Edits to a minibinder against a DUF397 domain-containing protein

The target was a DUF397 domain-containing protein from Pseudonocardiaceae.

Target sequence: MTATLGRAGWRISSYSSNGESCVDVDFTASGVEIRHSQHPHGPRIEFTADEWTAWLDEVGGGVVTNDNGAVTVRTYDGGWLVTAMRTSHELRYTIAEIDAFRRGVLDGEFSRENALAATP

Starting minibinder sequence: SNFYDKQEELQEEYDREIDEIMRQNPGASPEEQKALRKRVFEKGRDKYRELLEEYEREEAREERRRRRNQ

Folding the sequences together gives this model.
């Protein structure tokens, strides 16, 4: 078992209300992981720091470009199916979950600098 | 509000512009292609911000109406 550095803990967008399910984000020593908050033992998708920055730009830009190096996004009923390019692991998010995540991204909540400044 | 319909229109516009700019630059290197995609993306980003701000204003107006009607 390898301990993970960067133990800021899993975090969600401030726009996720009342324990709603959401994109769950953890900053690690090597980069960033995401999962679905309701499935803590389900799949996780890893990003390098550069991939994370690129993906956040895409999320905040309002279009799916798939030009981030880590994930491919496909839309389903307005929600997202996020597939890791390296592992093929999948995470599915509803439109409400993605809207909350995007709003947090636009407020800068998920850059590494801001996320670590708000450490638990 | 038809925010999600308008967001879908932005996606379709992005996809069309990507197809066009790549057709116009068939010999572009991978680095040139990335720069071209970034230009298309950046042009649409301001439109998306305006769309989101309009949606948020509509959402706030609807919330005031609901509170008044309770």
């Amino acid at each position: 078992m390898t301990a993970t550095l960067g133990r800021a803990g899993w975090r969600i967008s401030s726009y996720s209300s009342n324990g709603e399910s959401c994109v769950d984000v953890d900053f690690t020593a090597s980069g960033v992981e995401i999962r679905h908050s309701q499935h803590p033992h389900g799949p996780r998708i890893e990003f390098t720091a550069d991939e994370w920055t690129a993906w956040l730009d895409e999320v905040g830009g309002g279009v799916v470009t798939n030009d981030n190096g880590a994930v491919t996004v496909r839309t389903y009923d307005g929600g997202w199916l996020v597939t890791a390019m390296r592992t093929s692991h999948e995470l599915r998010y509803t439109i409400a979950e993605i809207d909350a995540f995007r709003r947090g991204v636009l407020d800068g909540e998920f850059s590494r600098e801001n996320a670590l400044a708000a450490t638990p | 509000s038809n925010f999600y319909d308008k967001q879908e229109e932005l996606q379709e516009e992005y996809d069309r512009e990507i197809d066009e700019i790549m057709r116009q630059n068939p010999g572009a290197s991978p680095e040139e292609q990335k720069a071209l995609r970034k230009r298309v993306f950046e042009k649409g980003r301001d439109k998306y911000r305006e769309l989101l701000e309009e949606y948020e204003r509509e959402e706030a107006r609807e919330e005031r109406r609901r509170r008044r009607n309770q």

All structures and effects reported here were computed rather than measured, with each outcome resting on how a predicted interface was rated.

The first mutant, Glu53→Lys, scored level with the starting design, which remained the working design. This position in the binder's second helix had no stable contact with the target under either charge. Binder Arg45 settled against target Gly61, to no evident benefit.

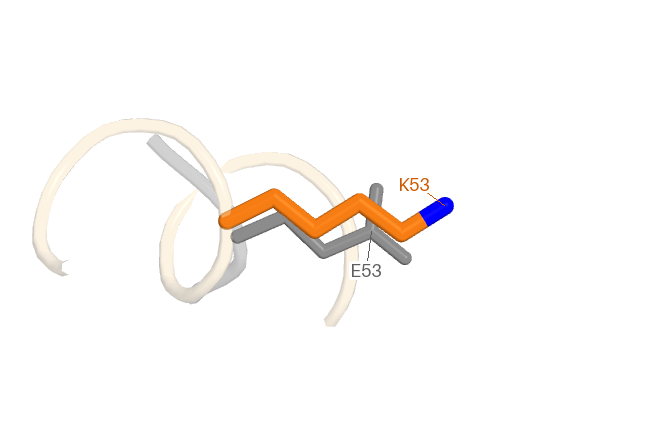
Glu53→Lys, with no target residue near enough to draw; close-ups show the old side chain in gray, the new one in orange and target residues in blue. Only one of the repeated predictions is pictured each time, with dashes for its possible hydrogen bonds; only those that persist from model to model count as bonds in the text.

Phe41→Tyr scored far below the working design. The phenylalanine, in the second helix, had rested on target Asp57, Glu58, Gly61, Val63 and Thr65, whereas the mutant could not be placed reliably on the target. Tyrosine adds only a hydroxyl, which suggests that this site accommodated extra bulk or polarity poorly.

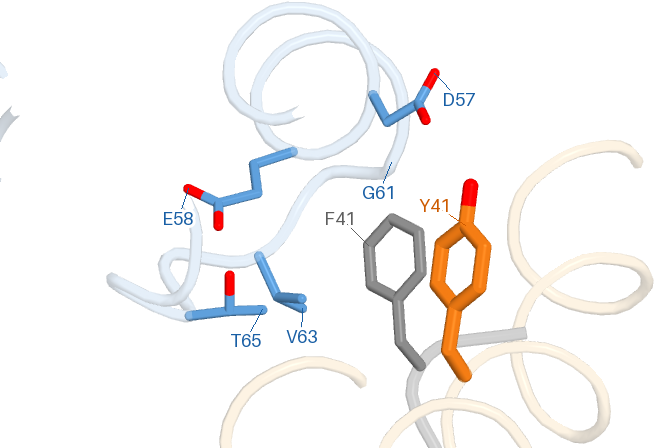
Phe41→Tyr laid onto the earlier design's pose, with target Asp57, Glu58, Gly61, Val63 and Thr65.

Tyr48→Leu fell below the working design. Also in the second helix, the tyrosine had lain against target Gly61, Gly62 and Arg102 and hydrogen-bonded to that arginine. With leucine the binding mode became uncertain. Glycines leave their backbone exposed, and a flat ring probably covered it better than a branched side chain could.

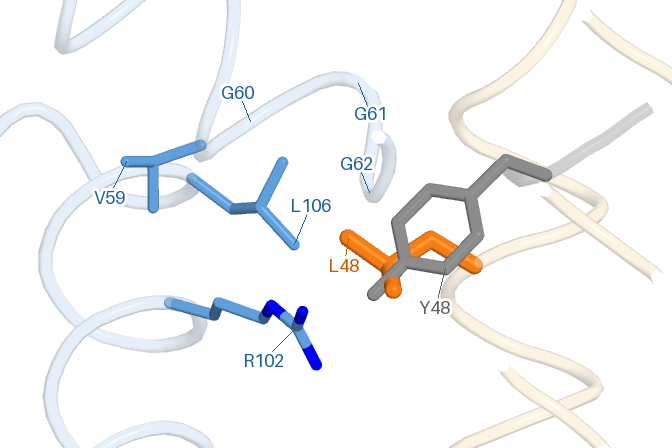
Tyr48→Leu, with target Gly61, Gly62 and Arg102 among the surrounding residues.

Tyr48→Pro scored far below the working design and yielded no dependable model of the complex. Besides removing the same ring and hydroxyl, proline lacks the backbone NH that a helix needs, so distortion of the second helix may explain the larger loss.

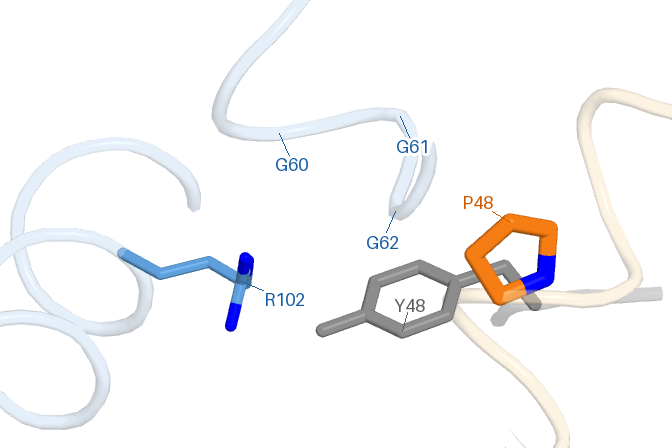
Tyr48→Pro laid onto the earlier design's pose, with target Gly60, Gly61, Gly62 and Arg102.

With Arg45→Phe, the design scored below the working design. The arginine, in the second helix, had only grazed target Gly61, yet its replacement left the placement of the binder in doubt. An uncharged ring may have been a poor match for the nearby acidic Asp57 of the target.

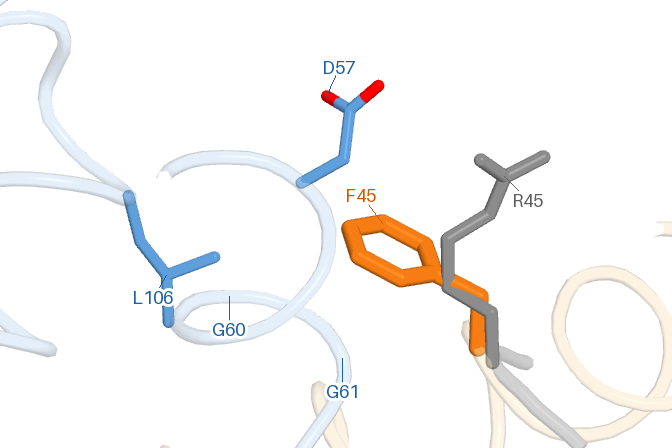
Arg45→Phe, with target Asp57, Gly60, Gly61 and Leu106.

Leu10→Lys also came in below the working design. The leucine, in the first helix, had brushed target Val63, and no trustworthy arrangement emerged for the mutant. Placing a charge beside this hydrophobic side chain was probably unfavorable.

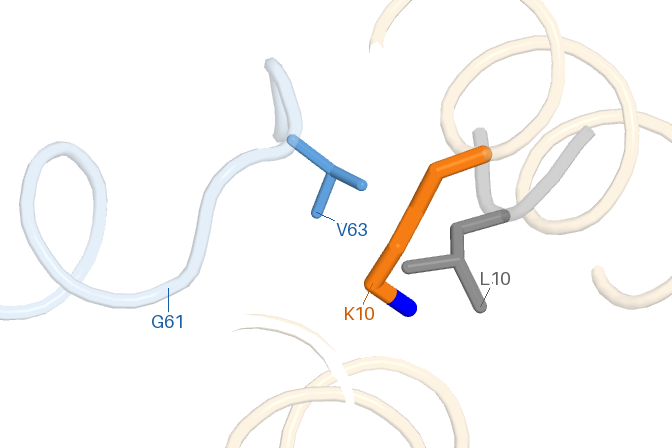
Leu10→Lys, with target Gly61 and Val63.

Arg45→Lys scored above the working design and replaced it. Where arginine had only skimmed target Gly61, lysine formed a salt bridge with target Asp57, although binder Glu42 also came close to that like-charged residue. Both arginine and lysine are positive, so the gain probably reflected how well the smaller amino group fitted beside the carboxylate.

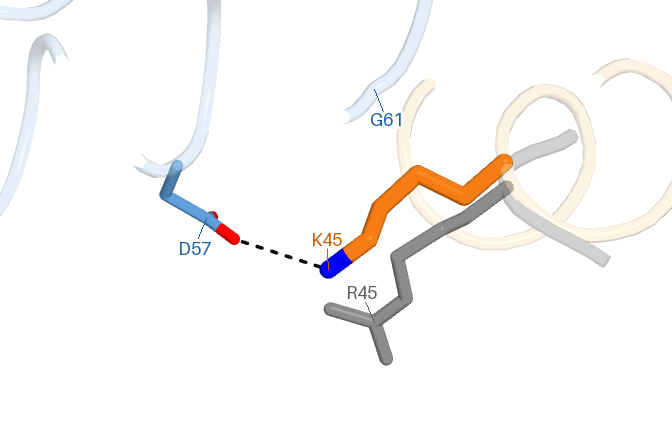
Arg45→Lys, with target Asp57 and Gly61.

Asp5→Gln scored about the same as the working design and was not kept. Neither residue at this first-helix position held a lasting contact with the target, so removing the charge apparently mattered little.

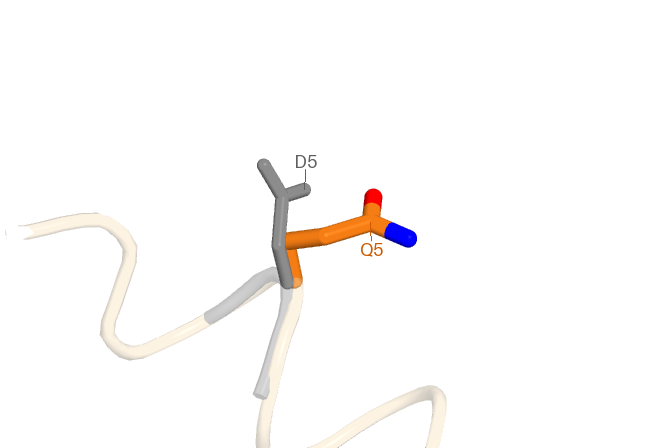
Asp5→Gln, with no target residue near enough to draw.

Arg37→Lys dropped below the working design. From the second helix, arginine had formed a salt bridge with Asp67 in a target loop, while lysine found no steady partner. A bridge between binder Glu56 and target Arg103 did not make up the difference. In contrast to position 45, this site seemed to need the longer reach or broader charged group of arginine.

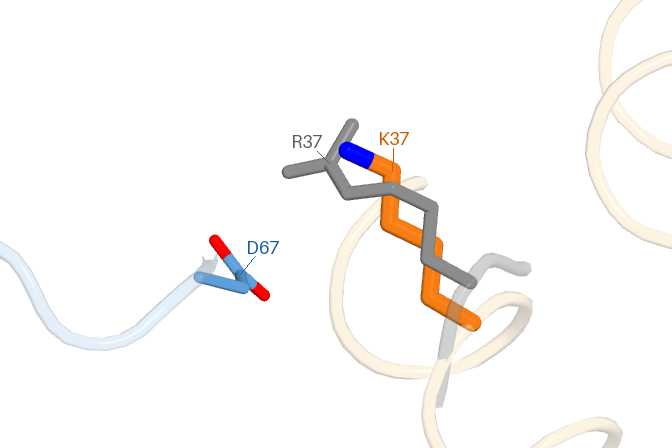
Arg37→Lys, with target Asp67.

Tyr55→Gln scored above the working design and was carried forward alongside Lys45. Both side chains at this second-helix position made only marginal contact with target Arg103. Binder Tyr4 gained packing against target Asp99, but the local contacts did not explain the improvement.

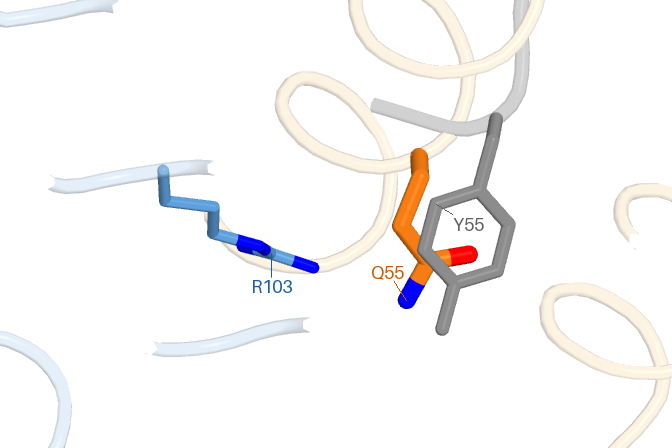
Tyr55→Gln, with target Arg103.

Glu8→Ile rose above the working design and was retained with Lys45 and Gln55. The glutamate, in the first helix, had no persistent contact, whereas isoleucine packed against target Asp77, Gly78 and Ile95. Along the same helix, binder Gln7 gained a hydrogen bond to target Arg102, Leu10 packed against target Val63, and Tyr14 hydrogen-bonded to target Thr65. Adding a hydrophobic contact while removing a negative charge near Asp77 probably seated the whole helix better.

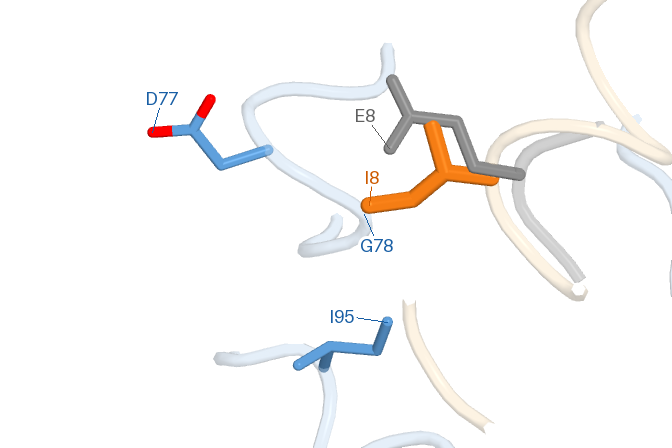
Glu8→Ile, with target Asp77, Gly78 and Ile95.

Pro26→Ala made no appreciable difference, and the working design stood. The position lay in the loop joining the binder's helices, where neither proline nor alanine engaged the target.

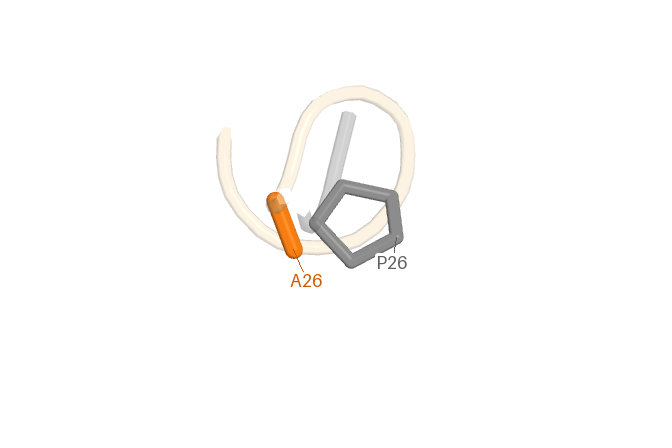
Pro26→Ala, with no target residue near enough to draw.

Lys38→Arg scored on a par with the working design and was not adopted. The lysine, in the second helix, had no regular partner, while arginine formed a salt bridge with target Asp57. Binder Lys45 already paired with that aspartate in the working design, which may be why another bridge added little.

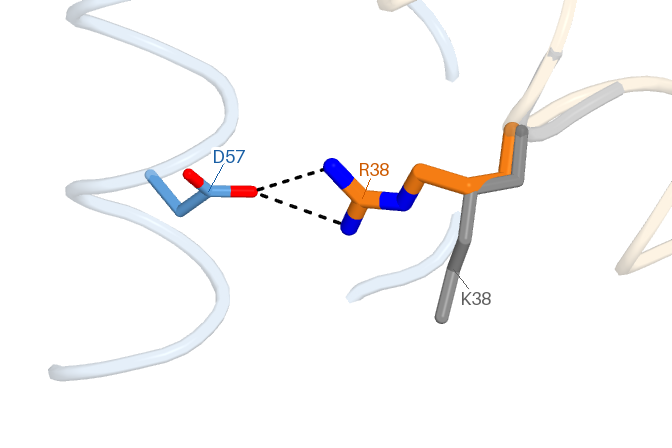
Lys38→Arg, with target Asp57.

Gln11→Leu scored far below the working design. From the first helix, glutamine had packed against target Val63 and Val64 and hydrogen-bonded to the backbone of Val64. The mutant had no well-defined position on the target. Leucine is hydrophobic like the valines but cannot make that bond, which probably helped to hold the helix in register with the target loop.

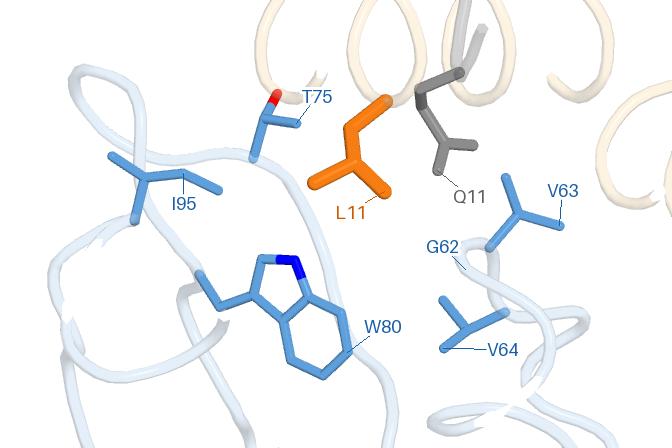
Gln11→Leu, with target Val63 and Val64 among the surrounding residues.

Phe41→Tyr, now made with Ile8, Lys45 and Gln55 in place, scored below the working design. This time the complex could be modelled. Tyrosine kept the packing against target Gly61, Val63 and Thr65, lost that against Glu58, and hydrogen-bonded to Asp57, including its backbone. Binder Leu52 gained contact with target Arg103, but binder Tyr14 lost its hydrogen bond to Thr65 and binder Arg37 its bridge to Asp67. Satisfying the hydroxyl appeared to come at the expense of neighboring interactions.

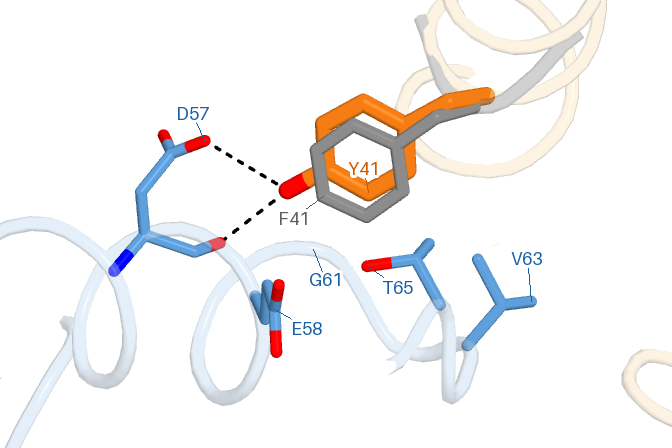
Phe41→Tyr, with target Asp57, Glu58, Gly61, Val63 and Thr65.

For Gln7→Trp, the score was below that of the working design. Glutamine, in the first helix, had hydrogen-bonded to target Arg102. Tryptophan instead bonded to the backbone of target Gly62 and packed against Gly62, Ile95, Ile98, Asp99 and Arg102, and the binder shifted. Binder Tyr4 gained a hydrogen bond to target Asp99, and binder Gln11 and Glu12 met target Thr75. However, Ile8 left target Asp77, Leu10 left target Val63, and Gln11 lost its bond to the Val64 backbone. The large ring seemingly won its contacts by displacing the helix from more valuable ones.

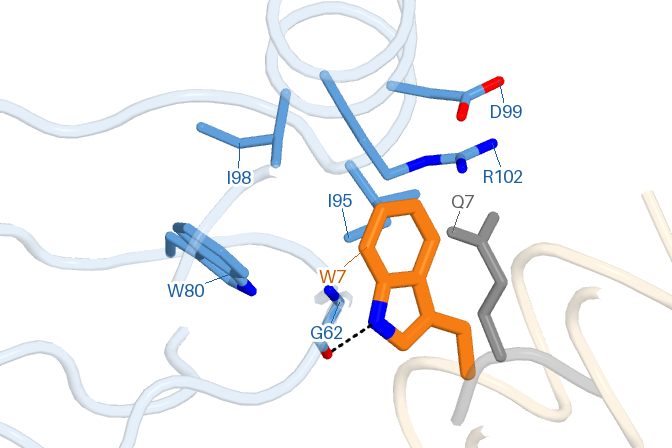
Gln7→Trp, with target Gly62, Trp80, Ile95, Ile98, Asp99 and Arg102.

Phe3→Lys scored far below the working design. Near the start of the first helix, phenylalanine had lightly touched target Asp99 and Arg103, and lysine retained only slight contact with Asp99. Binder Gln7 gained a hydrogen bond to Asp99, but binder Glu59 lost its bridge to Arg103 and Tyr14 its bond to target Thr65. A positive charge near Arg103 may have been unfavorable, though such faint direct contacts did not account for the size of the drop.

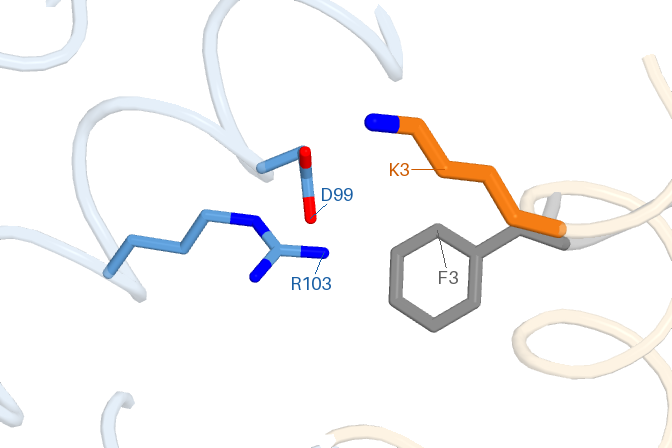
Phe3→Lys, with target Asp99 and Arg103.

Leu10→Tyr scored below the working design. Tyrosine kept the packing against target Val63 and extended it to Gly62, but the binder lost the contacts of Gln7 with target Arg102, Ile8 with target Asp77, and Tyr14's hydrogen bond with target Thr65. Together with the lysine result, this suggested that the site preferred a compact, nonpolar side chain.

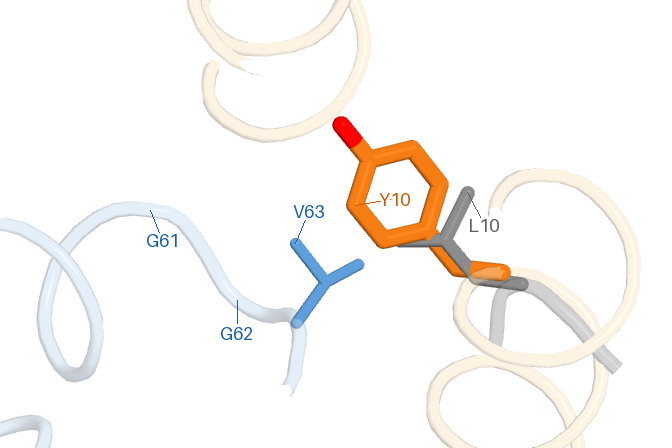
Leu10→Tyr, with target Gly61, Gly62 and Val63.

The best design overall carried Glu8→Ile/Arg45→Lys/Tyr55→Gln. It scored far above the starting design, and its interface was predicted with confidence.

Final sequence: SNFYDKQIELQEEYDREIDEIMRQNPGASPEEQKALRKRVFEKGKDKYRELLEEQEREEAREERRRRRNQ

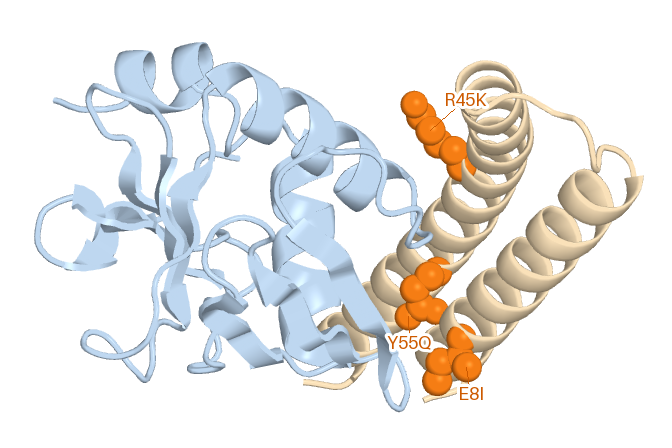
The final complex, with the target in pale blue, the binder in pale orange and the side chains that differ from the start as orange spheres.

The predictions favored a binder whose helices both covered the target stretch from Gly61 to Thr65. On the first helix, they favored glutamine at position 11 to bond with the Val64 backbone, leucine at 10 against Val63, hydrophobic isoleucine at 8 against Ile95, and glutamine over bulky tryptophan at 7, beside Arg102. Phe3 was worth keeping despite its light contact. Binder Tyr4, on target Ile95, Ala96 and Asp99, and binder Tyr14, on target Val63 and Thr65, also formed part of the interface but were not varied.

On the second helix, the predictions favored aromatic rings over the target's exposed glycines, with phenylalanine at 41 and tyrosine at 48, and glutamine over tyrosine at the peripheral position 55. Charge pairs flanked this core: binder Arg37 with target Asp67, Lys45 with Asp57, and the untested Glu59 with Arg103. Arginine and lysine were not interchangeable at 37 or 45. The predictions argued against lysine at 3 or 10, a hydroxyl on the ring at 41, proline at 48, loss of the amide at 11, and larger side chains that gained local contacts while disturbing those of their neighbors.